# Reshaping a nanobody against an XRE family regulator, mutant by mutant

A glutamate on one of the target's helices sat at the heart of this site, hydrogen-bonded to the backbone of three consecutive residues in the starting nanobody's CDR3 loop. The target was an XRE family transcriptional regulator from Lachnospiraceae, possibly a single domain of the full protein. Every structure and every verdict on binding below was predicted by computer, and none was measured.

Target sequence: MSSYKKELNDFLREKMRSYRKEHAYSQEHMAEMIRIAPRSYFDQEHGKYGFSALSFVMFLLAFPEEEMMEMLGEIRALLGHTKKDEAARTL

Starting nanobody: EVQLVESGGGLVQPGGSLRLSCVGSGRLSRYSIMGWYRQAPGQEPEFLARIFYTVPPTYADSVKGRFTISRDLAKSTVYLQMDYLKPEDTAVYYCNARRIYGKGNAWGQGTQVTVSS

Residues are numbered sequentially along each chain, without an antibody numbering scheme. That central glutamate was the target's Glu70, and its neighbours Glu67 and Glu74 added to an acidic surface. Each mutant was built on the best design so far, called the working design, and compared with it.

## Ser32Asn

Ser32Asn, in CDR1, gave a poorer predicted binder and was dropped. The nanobody's serine had rested against the target's Glu74 and hydrogen-bonded to it, whereas the mutant could not be placed on the target with confidence. Asparagine can also donate hydrogen bonds, so its extra bulk may have been the difficulty.

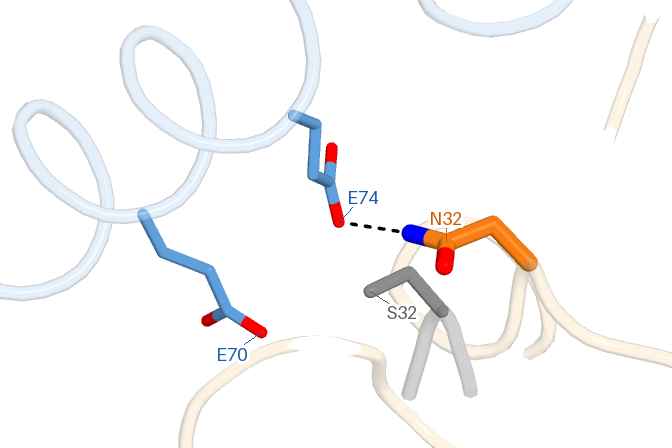
Ser32Asn beside the target's Glu70 and Glu74, with the old side chain in gray, the new one in orange and target residues in blue. Each close-up shows one of several predicted models, with close polar atoms joined by dashes; the text counts only contacts that most of the models share.

## Thr54Ile

With Thr54Ile in CDR2, the modelled interaction got weaker. Thr54 had only grazed the target's Glu7 and Leu78, yet the mutant had no reliable binding position and was set aside. Isoleucine lacks threonine's hydroxyl, which could matter beside a glutamate, but such light contacts did not really explain the result.

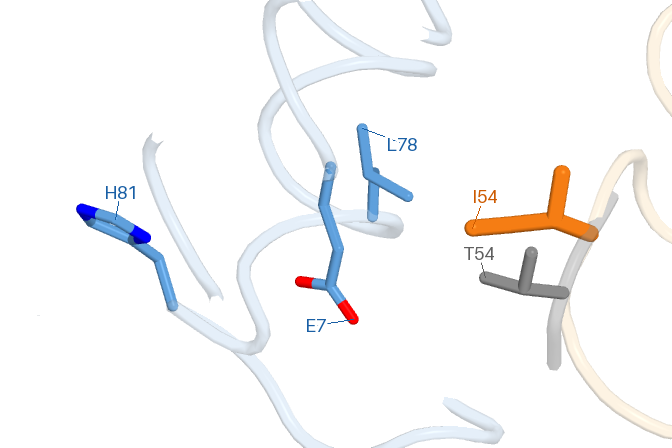
Thr54Ile with the target's Glu7, Leu78 and His81.

## Ser32Asn and Thr54Asn

The pair Ser32Asn and Thr54Asn scored below the working design, still the starting nanobody. No trustworthy complex emerged to show what became of the serine's hydrogen bond to the target's Glu74. Since Ser32Asn had been unfavorable alone, this mutant said little about asparagine at position 54.

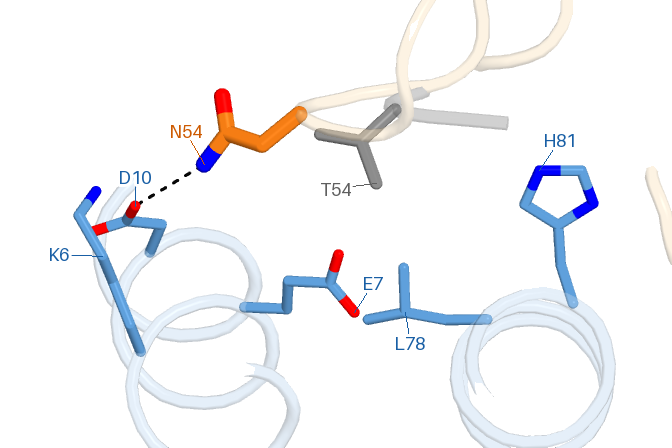
Thr54Asn with the target's Lys6, Glu7, Asp10, Leu78 and His81.

## Thr54Lys and Ile100Leu

A mutant carrying Thr54Lys and Ile100Leu was expected to be a weaker binder, and neither mutation was kept. Ile100, in CDR3, had bonded to the target's Glu70 through its backbone and lain against Gly73 and Glu74. Leucine branches farther from the backbone and may have fitted that surface less well. However, the mutant's placement was uncertain, and the long lysine at position 54 could equally have been responsible.

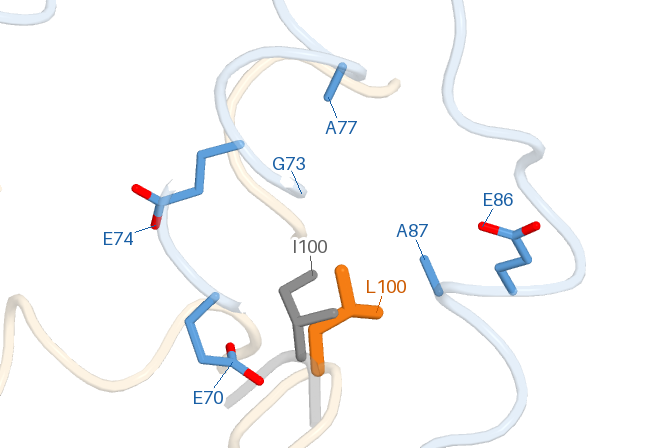
Ile100Leu with the target's Glu70, Gly73, Glu74, Ala77, Glu86 and Ala87.

## Ser32His and Arg99Gly

The modelled interface deteriorated with Ser32His and Arg99Gly, and both were discarded. Arg99, in CDR3, had formed a salt bridge with the target's Glu67 and leaned on Glu70, which glycine has no side chain to do. Histidine meanwhile put a ring where a small serine had met the target's Glu74. Either could explain why the prediction found no convincing arrangement.

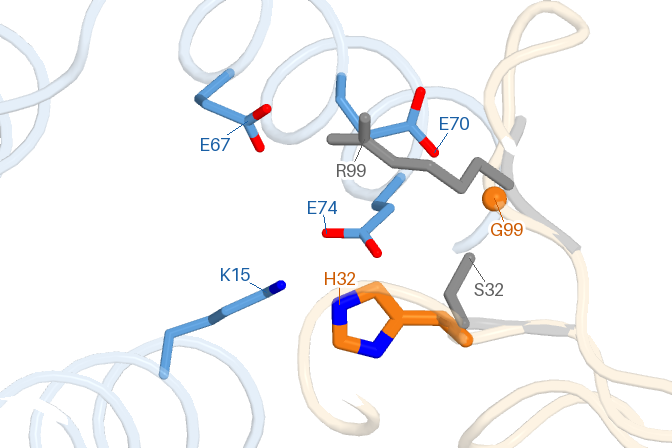
Ser32His and Arg99Gly laid onto the earlier design's pose, with the target's Lys15, Glu67, Glu70 and Glu74.

## Gly102Leu

Gly102Leu, in CDR3, gave a better predicted binder and became the working design. Glycine had offered only a backbone hydrogen bond to the target's Glu70. Leucine kept that bond and also packed against Glu66 and Glu70. A glutamate is charged at its tip but has a nonpolar stem, and covering those stems probably helped.

Elsewhere, the nanobody's Phe52 reached the target's Leu91 and Thr54 gained a hydrogen bond to Glu7, while Tyr101 lost its bond to the target's Arg76.

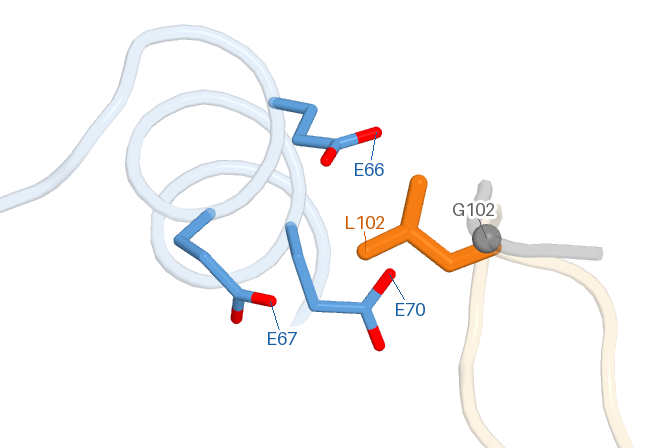
Gly102Leu with the target's Glu66, Glu67 and Glu70.

## Tyr53Asn

Tyr53Asn, in CDR2, weakened the modelled interaction and was not retained. The tyrosine had packed against the target's Phe11, and without it the nanobody had no dependable position. Asparagine is short and polar, and presumably could not replace the contact between two aromatic residues.

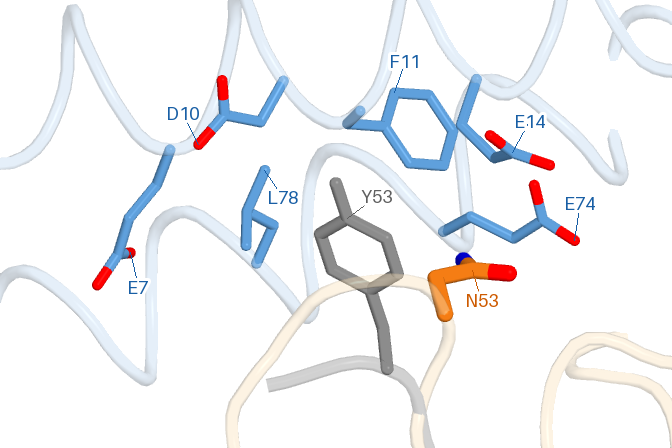
Tyr53Asn with the target's Glu7, Asp10, Phe11, Glu14, Glu74 and Leu78.

## Ser32Gly and Tyr101Arg

With Ser32Gly and Tyr101Arg together, the modelled interface improved, and both were carried forward. Gly32 gave up serine's packing on the target's Glu74 but hydrogen-bonded to it through the backbone. In CDR3, Arg101 preserved the tyrosine's contacts with the target's Met69 and Gly73 and its backbone bond to Glu70, and added packing against Glu70.

A positive charge plausibly suited this acidic surface, although Arg101 made no salt bridge. Neither mutation was tried alone, so the credit belonged to the pair.

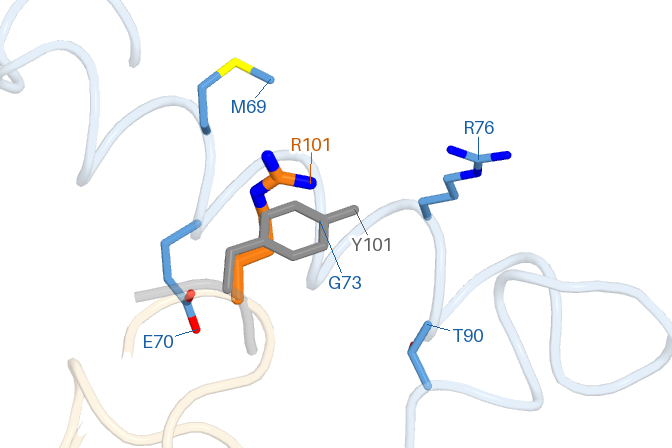
Tyr101Arg with the target's Met69, Glu70, Gly73, Arg76 and Thr90.

## Ser29Tyr and Ile100Val

The mutant with Ser29Tyr and Ile100Val scored above the working design and replaced it. By then Ser29, in CDR1, had a backbone hydrogen bond to the target's Lys15 and another bond to Glu22. Tyrosine kept both and spread across the target's Lys15, Ser18, Tyr19 and Glu22. The smaller Val100 retained the backbone bond to Glu70 and the packing on Gly73 and Glu74, but gave up isoleucine's packing on Glu70 and Thr90.

The nanobody's Tyr53 also gained a hydrogen bond and packing with the target's Glu74, while Val55 left Leu78. The broad footprint of Tyr29 was an appealing explanation, but its effect was never separated from that of the valine.

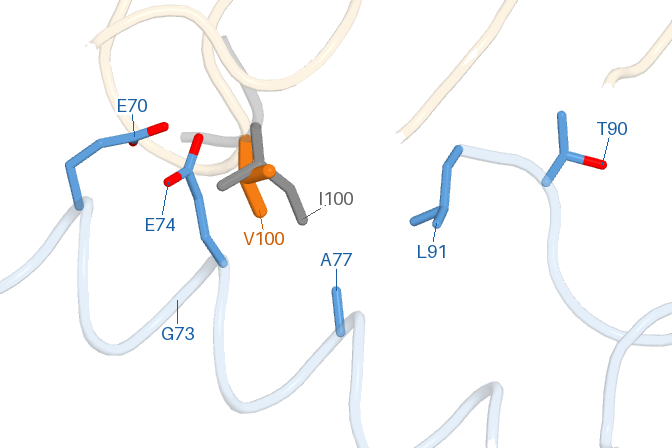
Ile100Val with the target's Glu70, Gly73, Glu74, Ala77, Thr90 and Leu91.

## Arg27Asn and Arg98His

Arg27Asn and Arg98His made a poorer predicted binder, so both arginines stayed. Arg27, in CDR1, had packed on the target's Glu22 and formed a salt bridge with it, whereas the shorter, neutral asparagine hardly reached it. In CDR3, Arg98 had merely brushed the target's Leu91, and histidine made no lasting contact. A new contact between the nanobody's Pro56 and the target's His81 did not compensate. The missing salt bridge seemed the likeliest cost, though it was not isolated.

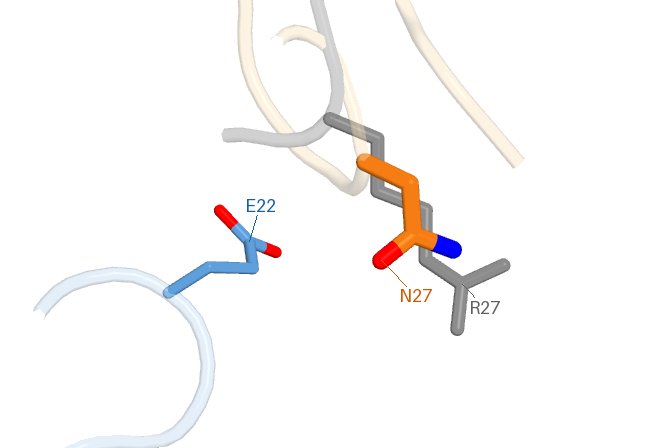
Arg27Asn with the target's Glu22.

## Arg50Tyr and Arg98Phe

Combining Arg50Tyr with Arg98Phe made the modelled interaction far weaker, and the pair was rejected. Arg50, in CDR2, had packed against the target's Leu91, which Arg98 only skimmed. With both replaced by aromatic rings, no credible complex was predicted. Those modest contacts did not account for so large a drop, though removing two positive charges from the partner of an acidic site may have contributed.

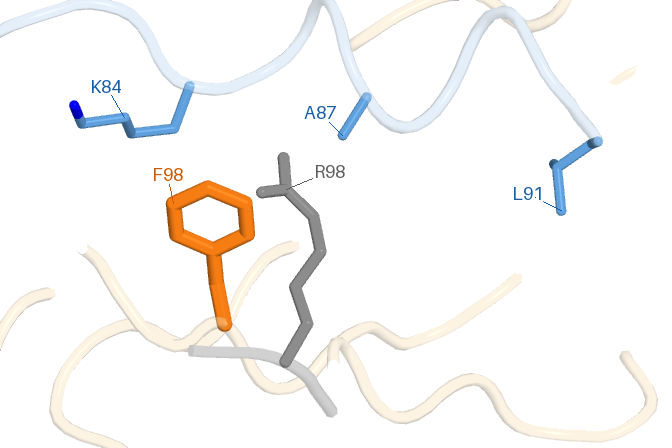
Arg98Phe with the target's Lys84, Ala87 and Leu91.

## Leu28Ala and Leu102Ile

The mutant bearing Leu28Ala and Leu102Ile was expected to be a stronger binder and became the working design. Neither leucine nor alanine at position 28 in CDR1 touched the target consistently. Ile102, like the leucine before it, packed on the target's Glu66 and Glu70 and kept the backbone bond to Glu70. These unchanged contacts left the gain unexplained, and it could have come from either mutation or both.

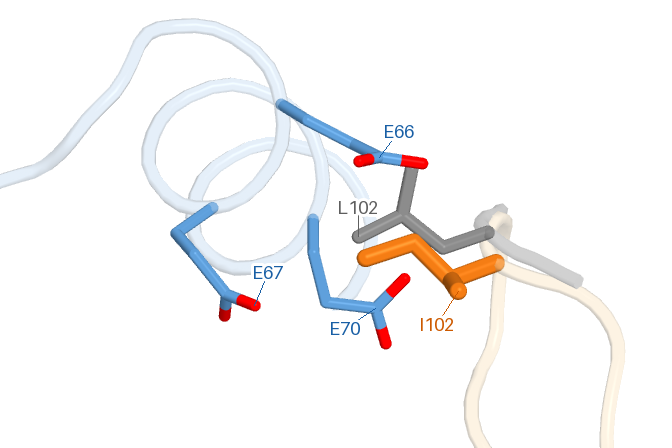
Leu102Ile with the target's Glu66, Glu67 and Glu70.

## Phe52Arg and Arg99His

Phe52Arg with Arg99His scored far below the working design and went no further. Phe52, in CDR2, had sat against the target's Glu74, Ala77, Leu78 and Leu91, a mostly nonpolar patch that would be a poor home for a charge. Histidine, shorter than arginine and usually neutral, was unlikely to preserve the salt bridge from position 99 to the target's Glu67. The mutant's position was too uncertain to confirm either explanation.

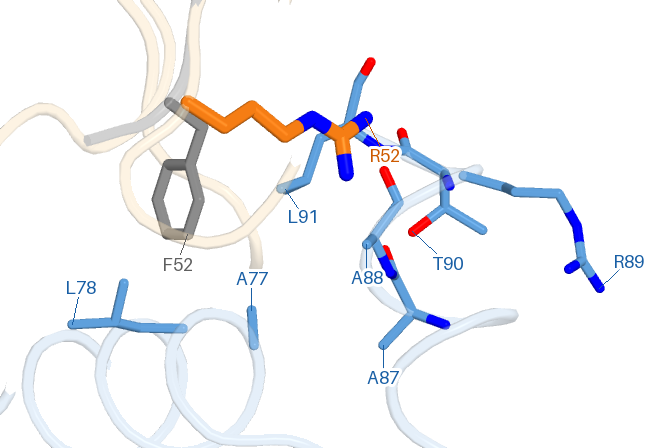
Phe52Arg laid onto the earlier design's pose, with the target's Ala77, Leu78, Ala87, Ala88, Arg89, Thr90 and Leu91.

## Ile33Phe and Phe52Leu

The modelled interface deteriorated sharply under Ile33Phe and Phe52Leu, and neither was adopted. Ile33, in CDR1, had packed on the target's Leu91, but phenylalanine there only brushed Arg89. Leu52 held on to the target's Ala77 and lost Glu74, Leu78 and Leu91.

The nanobody's Arg30 also left the target's Phe63, and Thr54 lost its bond to Glu7. Arg99 gained a salt bridge to the target's Glu70, but that apparently could not offset the thinner nonpolar packing.

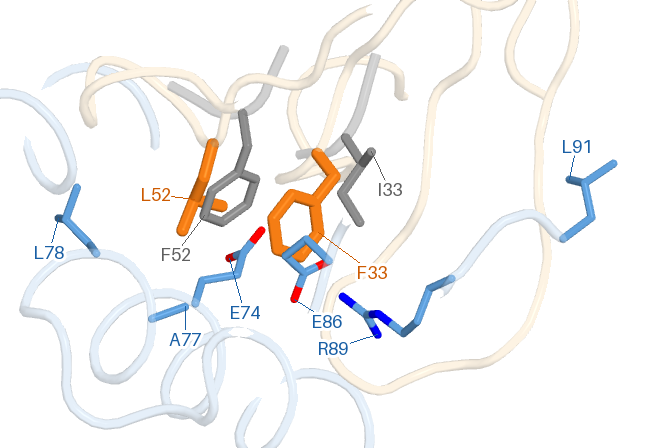
Phe52Leu and Ile33Phe with the target's Glu74, Ala77, Leu78, Glu86, Arg89 and Leu91.

## Gly32Asp

Gly32Asp alone produced a much poorer predicted binder, so the glycine remained. Aspartate formed a salt bridge with the target's Lys15, but it also pressed a negative charge against Glu74, in place of glycine's backbone hydrogen bond. The nanobody's Tyr53 lost its hydrogen bonds to both of those target residues, and Arg30 lost contact with the target's Phe63.

Repulsion and crowding probably outweighed the new salt bridge. Crowding would also fit the earlier mutants with asparagine or histidine here.

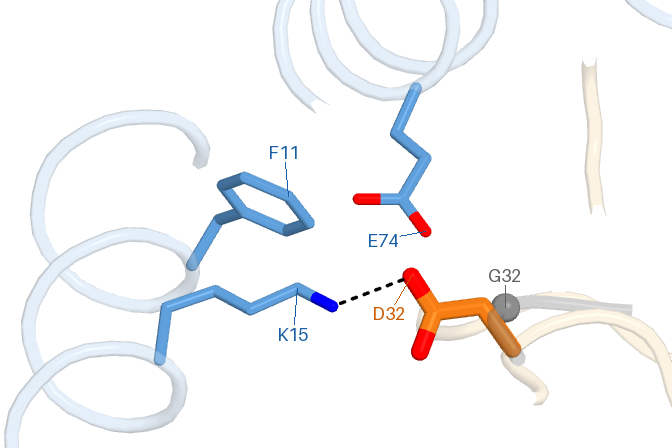
Gly32Asp with the target's Phe11, Lys15 and Glu74.

## Tyr53Leu and Arg99Glu

With Tyr53Leu and Arg99Glu, the nanobody was expected to be a far weaker binder, and the working design stood. Tyr53 had packed on the target's Phe11 and Glu74 and hydrogen-bonded to Lys15 and Glu74, bonds that a leucine side chain cannot make. Glu99 reversed the charge that had paired with the target's Glu67. Both mutations plausibly hurt, but no well-defined complex was predicted and their shares were unknown.

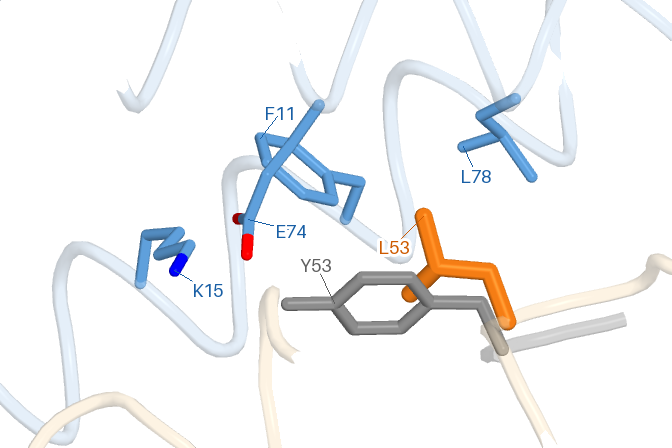
Tyr53Leu laid onto the earlier design's pose, with the target's Phe11, Lys15, Glu74 and Leu78.

## The resulting design

The best design overall carried Leu28Ala, Ser29Tyr, Ser32Gly, Ile100Val, Tyr101Arg and Gly102Ile, the last by way of leucine. It was a far better predicted binder than the starting nanobody, and its interface was modelled with confidence.

Final nanobody: EVQLVESGGGLVQPGGSLRLSCVGSGRAYRYGIMGWYRQAPGQEPEFLARIFYTVPPTYADSVKGRFTISRDLAKSTVYLQMDYLKPEDTAVYYCNARRVRIKGNAWGQGTQVTVSS

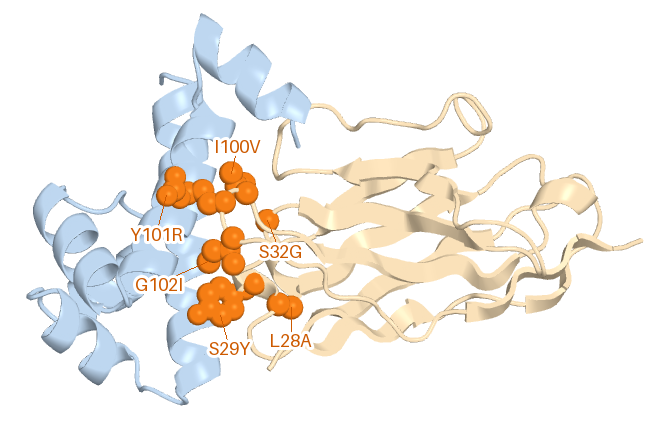
The whole final complex, with the target in pale blue, the nanobody in pale orange and the side chains that differ from the start as orange spheres.

## What this target wants from a binder

The predictions favored a CDR3 whose backbone at positions 100 to 102 bonded to the target's Glu70, with valine at 100, arginine at 101 and a branched nonpolar side chain at 102 covering Glu66 and Glu70. They also favored arginines at nanobody positions 27, 30 and 99, which paired with the target's Glu22 and Glu67.

Aromatic residues carried much of the remaining modelled interface: Tyr29 lay along the target's helix from Lys15 to Glu22, Phe52 covered Ala77, Leu78 and Leu91, and Tyr53 met Phe11 while bonding to Lys15 and Glu74. The nanobody's Ile33 supported them by packing on the target's Leu91, and Thr54 by bonding to Glu7. Position 32, beside the target's Glu74, appeared to need glycine or serine.

The predictions argued against bulk or negative charge at position 32, and against replacing Tyr53 or Thr54. Mutants that removed Phe52 or the arginines at 27, 50, 98 or 99 also scored lower, although each carried a second mutation, so the case for any one of those residues was less certain.